Scientist: The starting design is a 65-residue minibinder against the molybdate transport system regulatory protein from Hydrogenothermaceae.

Target sequence: MRYKIKFKVWLEKDKDIIMGLGRDKLLREIDKQGSISKAAKEVGMSYKKAWSFIKTMEKRLGIKLIETKRGGKGGGGAYLTDDAKRLLKDFEKITDAFERLTRELSKDE

Starting binder: LKGKAEIEIKRKRRRPPEPDKLVIKIRIKGVEVAGKEVILTIVIENVKNEELANRVVRKLYELAQ

The predicted pose of the binder on its target:
């Protein structure tokens, strides 16, 4: 029997979502585009919502996730901090482990 | 994956003739991500029966080891 288990995975701190549910996609797109505005557009959220996600994550984690350009390359822009990259990497490990588990559970003989 | 798991299985009630469905919500406390203690939340939907739900729970418990 084919059975597709649907799941959502995210991280919380102090009753707020701080990773997953689009936040990972947003951060990766910021890294790719160098722009919060362009990244928000690409992932289908308003600039205001994207900024709210970033501020909430930074506040609850007590770390800086985005550096904005001040005289940097390529004109104005935004960059992921090392802490943001580590957060994404650690979250990906978790989602990868869970995706593997889900595939195992979906095997039905 | 490290932490203490709190697992909740809820039946999502439907109007007849639709059958009820199970939603599994798992909260794992004490998980460390980027040097910060966070709660990992997993919601699994479209679980047709308790046997499958119990298998999911057992496998998640194995991962927490």
């Amino acid at each position: 029997m084919r059975y597709k288990i649907k799941f959502k995975v995210w991280l919380e701190k102090d009753k707020d979502i701080i990773m997953g549910l689009g936040r990972d996609k947003l951060l990766r797109e910021i890294d790719k585009q160098g722009s919060i505005s362009k990244a928000a557009k690409e992932v289908g959220m308003s600039y205001k919502k994207a900024w709210s996600f970033i501020k909430t994550m930074e506040k609850r984690l007590g770390i800086k996730l985005i550096e904005t350009k001040r005289g940097g390359k390529g004109g104005g822009g935004a960059y992921l901090t090392d802490d943001a990259k580590r957060l994404l990497k650690d979250f990906e490990k978790i989602t990868d482990a869970f995706e593997r588990l889900t595939r195992e559970l979906s095997k039905d003989e | 994956l490290k932490g203490k798991a709190e697992i909740e299985i809820k039946r999502k009630r439907r109007r007849p003739p639709e059958p009820d469905k199970l939603v599994i919500k798992i909260r794992i406390k004490g998980v460390e991500v980027a040097g910060k203690e966070v709660i990992l939340t997993i919601v699994i939907e479209n679980v047709k029966n308790e046997e499958l739900a119990n298998r999911v729970v057992r496998k998640l418990y194995e991962l927490a080891q």

How does it sit?

Colleague: The structures and outcomes here are all computed, with no experimental test. The binder's third strand pairs with a target strand, backbone to backbone, at target K6, K8, W10 and E12. Binder R27 forms a salt bridge with that E12, and the binder's helix rests against target F98, L101 and L105.

Scientist: Can you help me understand how I44M with V47S affects recognition?

Colleague: Predicted recognition suffers. On the third strand, M44 leans on target F7, where isoleucine grazed I5, K6 and F7, and S47 just reaches target Y3. Binder L60 loses target L101. Both substitutions remove beta-branched residues, which may weaken the strand. The start remains the incumbent, our best so far.

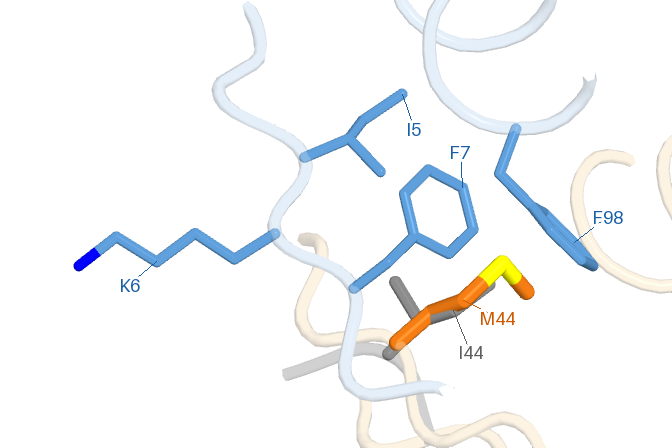
I44M beside target I5, K6, F7 and F98, with the old side chain gray, the new orange and target residues blue. The close-ups each come from a single predicted structure, whose polar contacts are dashed; the discussion ignores those that don't recur across predictions.

Scientist: Would I regret ordering K21T with K59M?

Colleague: No, predicted binding improves, and this mutant becomes the incumbent. On the second strand, T21 meets target Y3, where lysine had no lasting contact, though binder K48 leaves Y3. On the helix, M59 keeps target L101 and adds L105. Either substitution could be responsible.

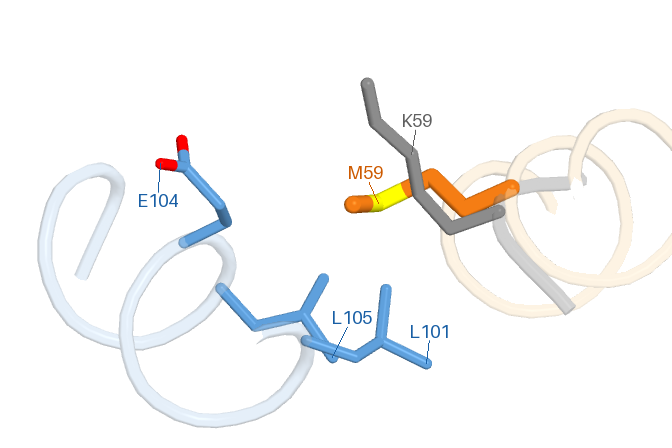
K59M beside target L101, E104 and L105.

Scientist: In which direction does V43I push binding?

Colleague: Nowhere, by prediction, so the incumbent stays. Both residues hydrogen-bond to target K8 through the backbone and lie against W10. The extra carbon seems to add little.

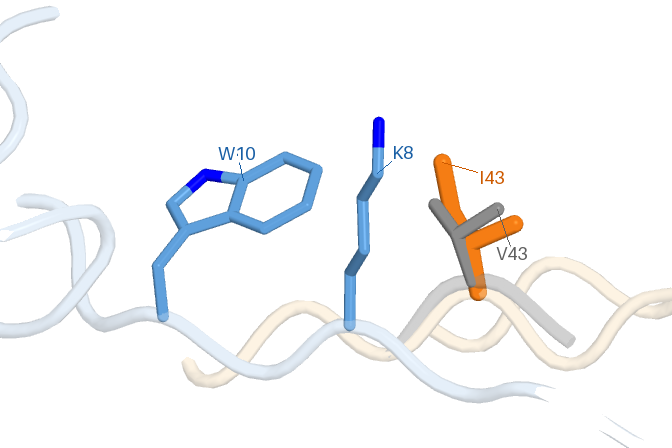
V43I beside target K8 and W10.

Scientist: Assume M59K is introduced. Is binding predicted to drop?

Colleague: No, it's predicted to stay level. Lysine keeps target L101 and trades L105 for a salt bridge with E104. Since undoing K59M costs so little, K21T probably supplies much of the earlier gain. The incumbent keeps M59.

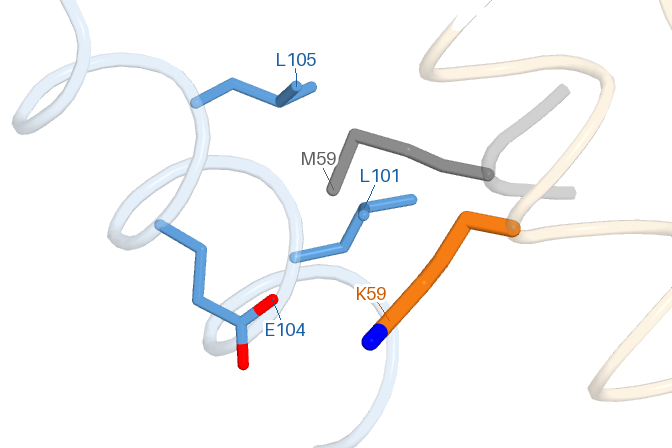
M59K beside target L101, E104 and L105.

Scientist: What is the expected outcome of L40A?

Colleague: Improved binding is expected, and A40 is carried forward. Leucine on the third strand pressed against target L11 and I94, whereas alanine only brushes W10 and L11. Binder L1, V33 and R55 gain target I94, L87 and L105 respectively, while binder M59 and L60 lose some packing. Less bulk may let the surfaces settle together differently.

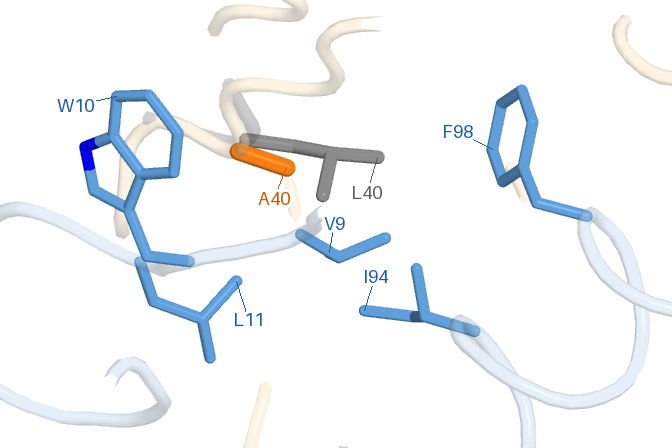
L40A beside target V9, W10, L11, I94 and F98.

Scientist: Is T41M expected to enhance or reduce affinity?

Colleague: It's expected to reduce it greatly, so T41 stays. Threonine sits mid-strand, pairing with target W10's backbone, touching its side chain and hydrogen-bonding to E12. The mutant can't be placed reliably, so I can only infer that a long nonpolar residue suits this spot poorly.

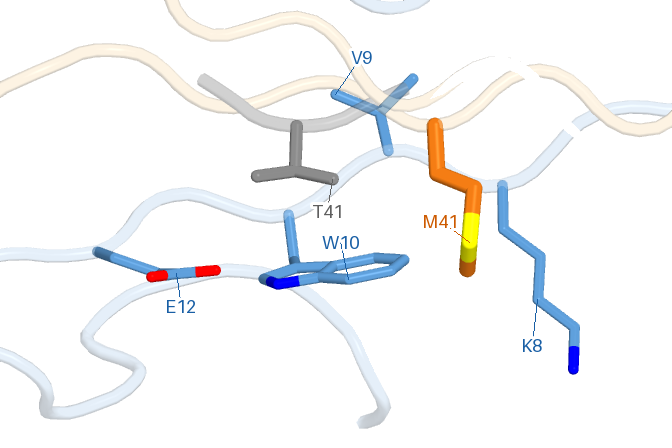
T41M, laid onto the earlier design's pose, beside target K8, V9, W10 and E12.

Scientist: I wonder what E45D does to recognition.

Colleague: It suffers in the prediction, and E45 is retained. Aspartate keeps the backbone bond to target K6 but, being shorter, no longer lies along that lysine. Binder R14 and N46 also lose packing near the target's N-terminus. Reach seems to matter here.

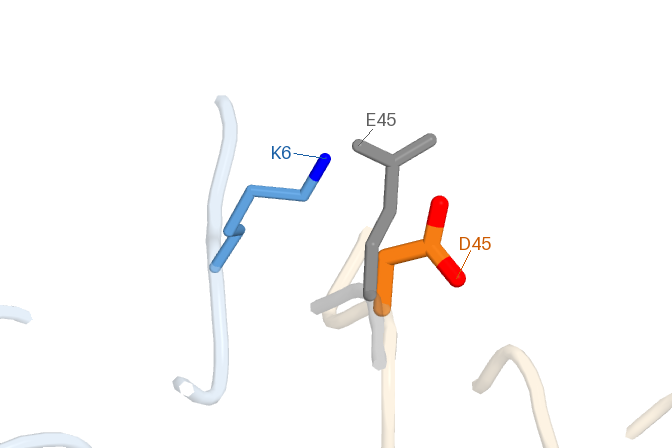
E45D beside target K6.

Scientist: Is V43I with L60V something I'd regret ordering?

Colleague: No, modelled binding improves, and both join the incumbent. I43 keeps target K8 and W10, V60 on the helix keeps target F98, and binder L63 now reaches F98 too. The smaller valine may make room for it. V43I alone was neutral in an earlier background, but L60V is never isolated, so the credit belongs to the pair.

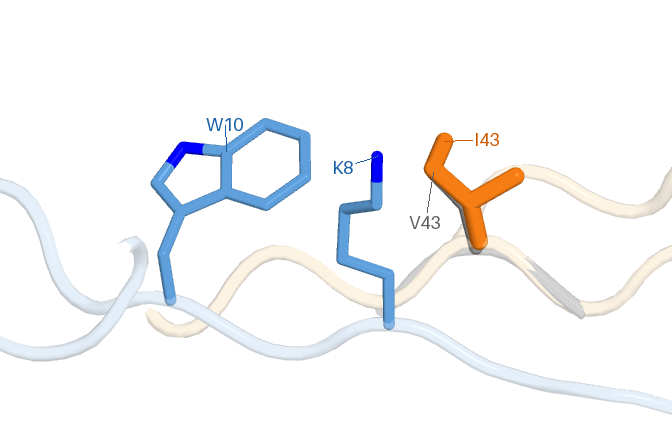
V43I beside target K8 and W10.

Scientist: Which way does L52E push binding?

Colleague: Predicted binding stays put, as does the incumbent. This helix position gives up target E109 and merely skims I5 and L105, while binder K48 nears the similarly charged target R2. Neither change appears costly.

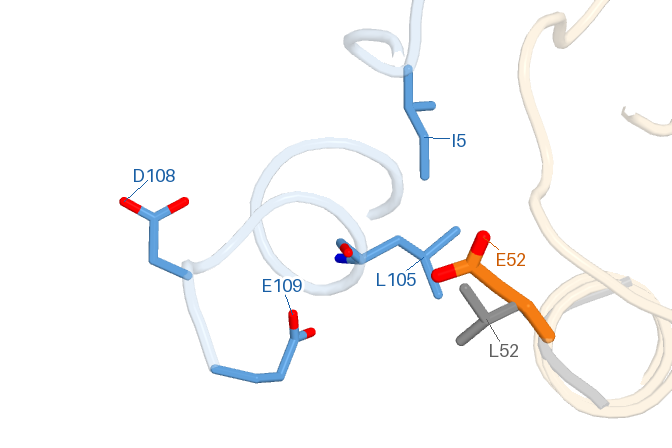
L52E beside target I5, L105, D108 and E109.

Scientist: Suppose it's L52V. Is binding predicted to drop?

Colleague: No, it's predicted to hold, and L52 stays. Valine also loses target E109 and only grazes L105, suggesting that leucine's contact contributes little.

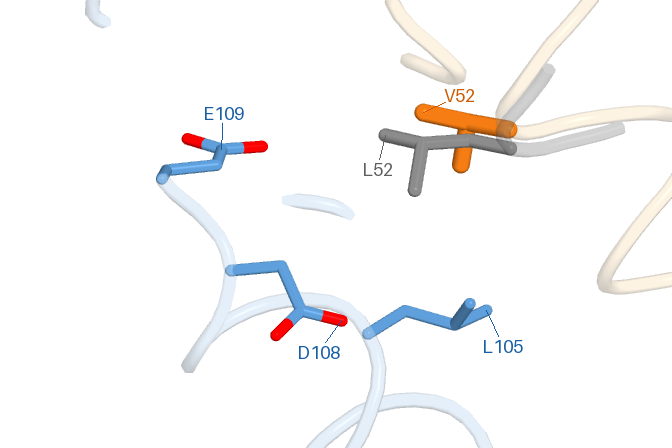
L52V beside target L105, D108 and E109.

Scientist: What should I expect from E18D with E37I?

Colleague: Binding is expected to be unchanged, so neither is kept. Loop residue 18 trades target M1 for packing and a hydrogen bond with Y3. Strand residue 37 bonds to target K13 through its backbone, which isoleucine can do equally well.

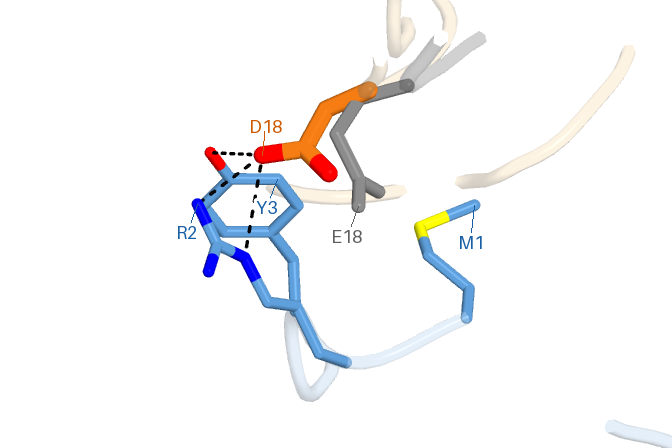
E18D beside target M1, R2 and Y3.

Scientist: Is K36I with L63V expected to be affinity-enhancing or affinity-reducing?

Colleague: Strongly reducing, by prediction, so the incumbent stands. The binder shifts, and strand residue 36 leaves target L61 for K13 and I18. V63 still touches target A97 and F98, but binder V33 loses target L11 and L87. Binder R27 and E37 approach like charges, target K15 and E12. The shift may explain the loss, though neither substitution can be singled out.

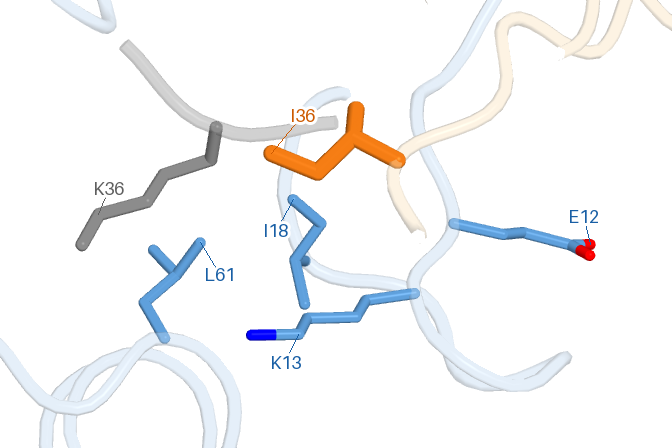
K36I, with the old binder laid onto the new pose, beside target E12, K13, I18 and L61.

Scientist: Could you explain how E18F with T41N affects recognition?

Colleague: Predicted recognition looks essentially the same, and neither is adopted. F18 keeps target M1 and adds Y3. N41 preserves threonine's contacts with target W10 and its hydrogen bond to E12. Set beside methionine, that suggests position 41 needs a compact polar side chain.

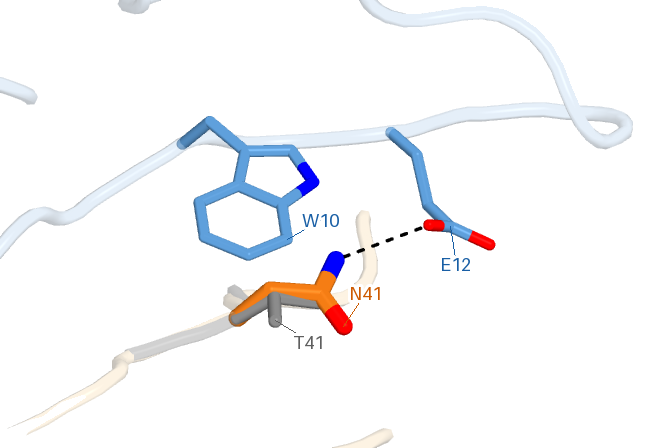
T41N beside target W10 and E12.

Scientist: Would I regret ordering I28Y with E45N?

Colleague: Probably; computed binding gets worse, so both are dropped. On the second strand, Y28 hardly reaches target F98, much like isoleucine. N45 keeps the backbone bond to target K6 but loses glutamate's packing and salt bridge. That echoes E45D, although the tyrosine may contribute.

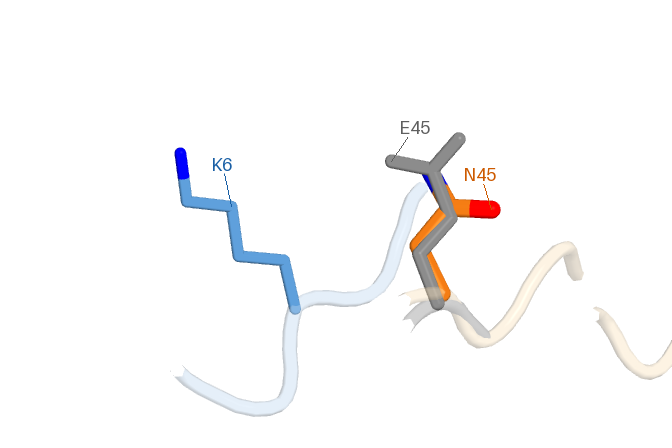
E45N beside target K6.

Scientist: In which direction do I39H and I42L together push binding?

Colleague: Downward in the prediction, leaving the incumbent in place. H39 keeps its backbone pairing with target E12, while L42 keeps target F98 but swaps V9 for F7. Binder T41 loses its hydrogen bond to E12. Again, removing beta-branched residues may disturb the strand.

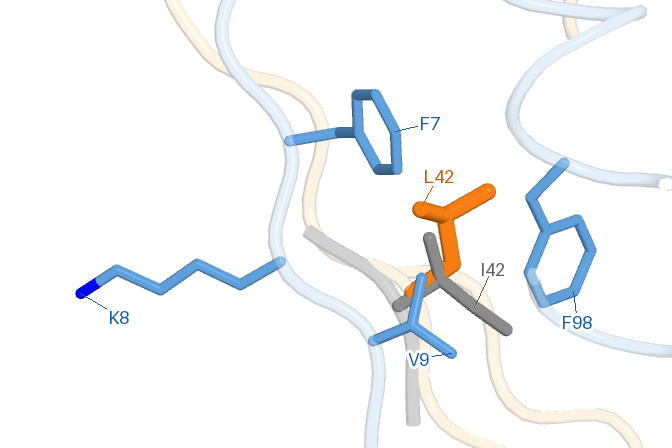
I42L beside target F7, K8, V9 and F98.

Scientist: Assume K36R is introduced. Is a drop predicted?

Colleague: No, predicted binding stays level, and K36 remains. Arginine still rests on target L61 and adds hydrogen bonds to the backbone of L61 and G62. These may merely replace bonds to water.

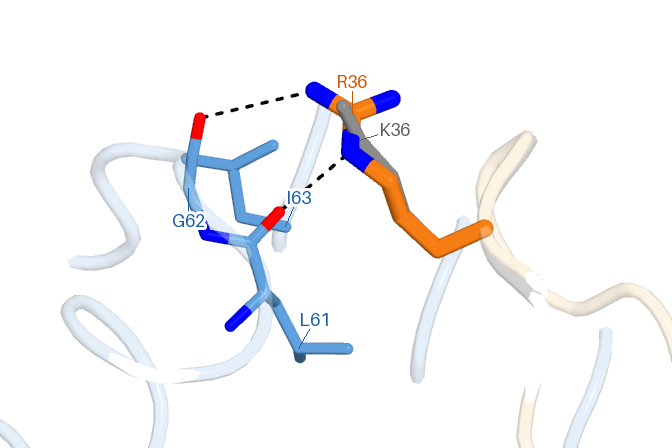
K36R beside target L61, G62 and I63.

Scientist: What is the expected outcome of R14M?

Colleague: Unchanged binding is expected, so R14 stays. Either side chain in this loop lies against target Y3, a contact that apparently needs no charge.

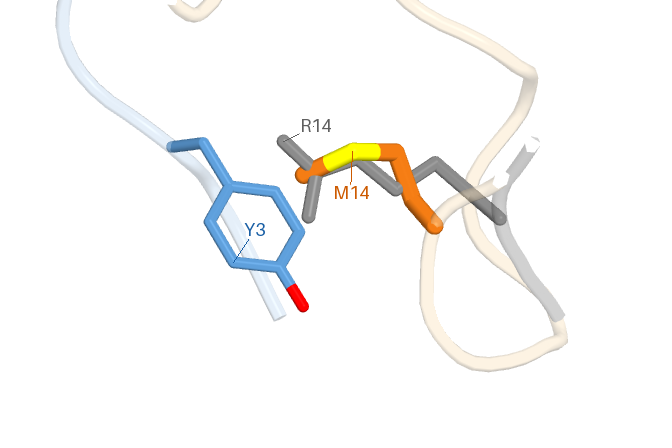
R14M beside target Y3.

Scientist: Which design is best overall?

Colleague: The incumbent carrying K21T, L40A, V43I, K59M and L60V. It's predicted to bind far better than the start, with a confidently modelled interface.

Its sequence is: LKGKAEIEIKRKRRRPPEPDTLVIKIRIKGVEVAGKEVIATIIIENVKNEELANRVVRMVYELAQ

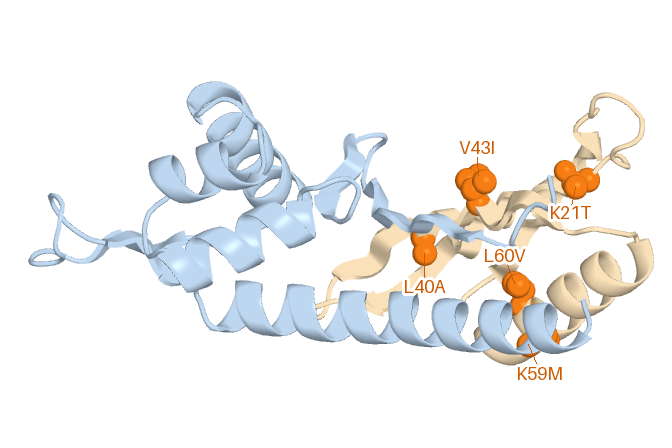
The final complex, with the target pale blue, the binder pale orange and side chains differing from the start as orange spheres.

Scientist: So what does this target want from a binder?

Colleague: The predictions favor a strand paired with target K6 through E12 by binder positions 39, 41, 43 and 45. They favor threonine or asparagine at 41 to hydrogen-bond with target E12, and glutamate at 45 to reach along target K6. Beta-branched residues look safest at 39, 42, 44 and 47, though that evidence comes from paired substitutions.

Alongside, they favor nonpolar packing on the target helix around F98 without excess bulk: alanine at binder 40, and valine at 60 together with isoleucine at 43. Threonine at 21 appears helpful, although its contact with target Y3 doesn't persist in the final model. Lysine or arginine suits binder 36, beside target L61, while binder 14, 18, 37, 52 and 59 tolerate the alternatives tried.

The predictions argue against methionine at 41, shorter residues at 45, and combining K36I with L63V. Added contacts alone don't guarantee better predicted binding.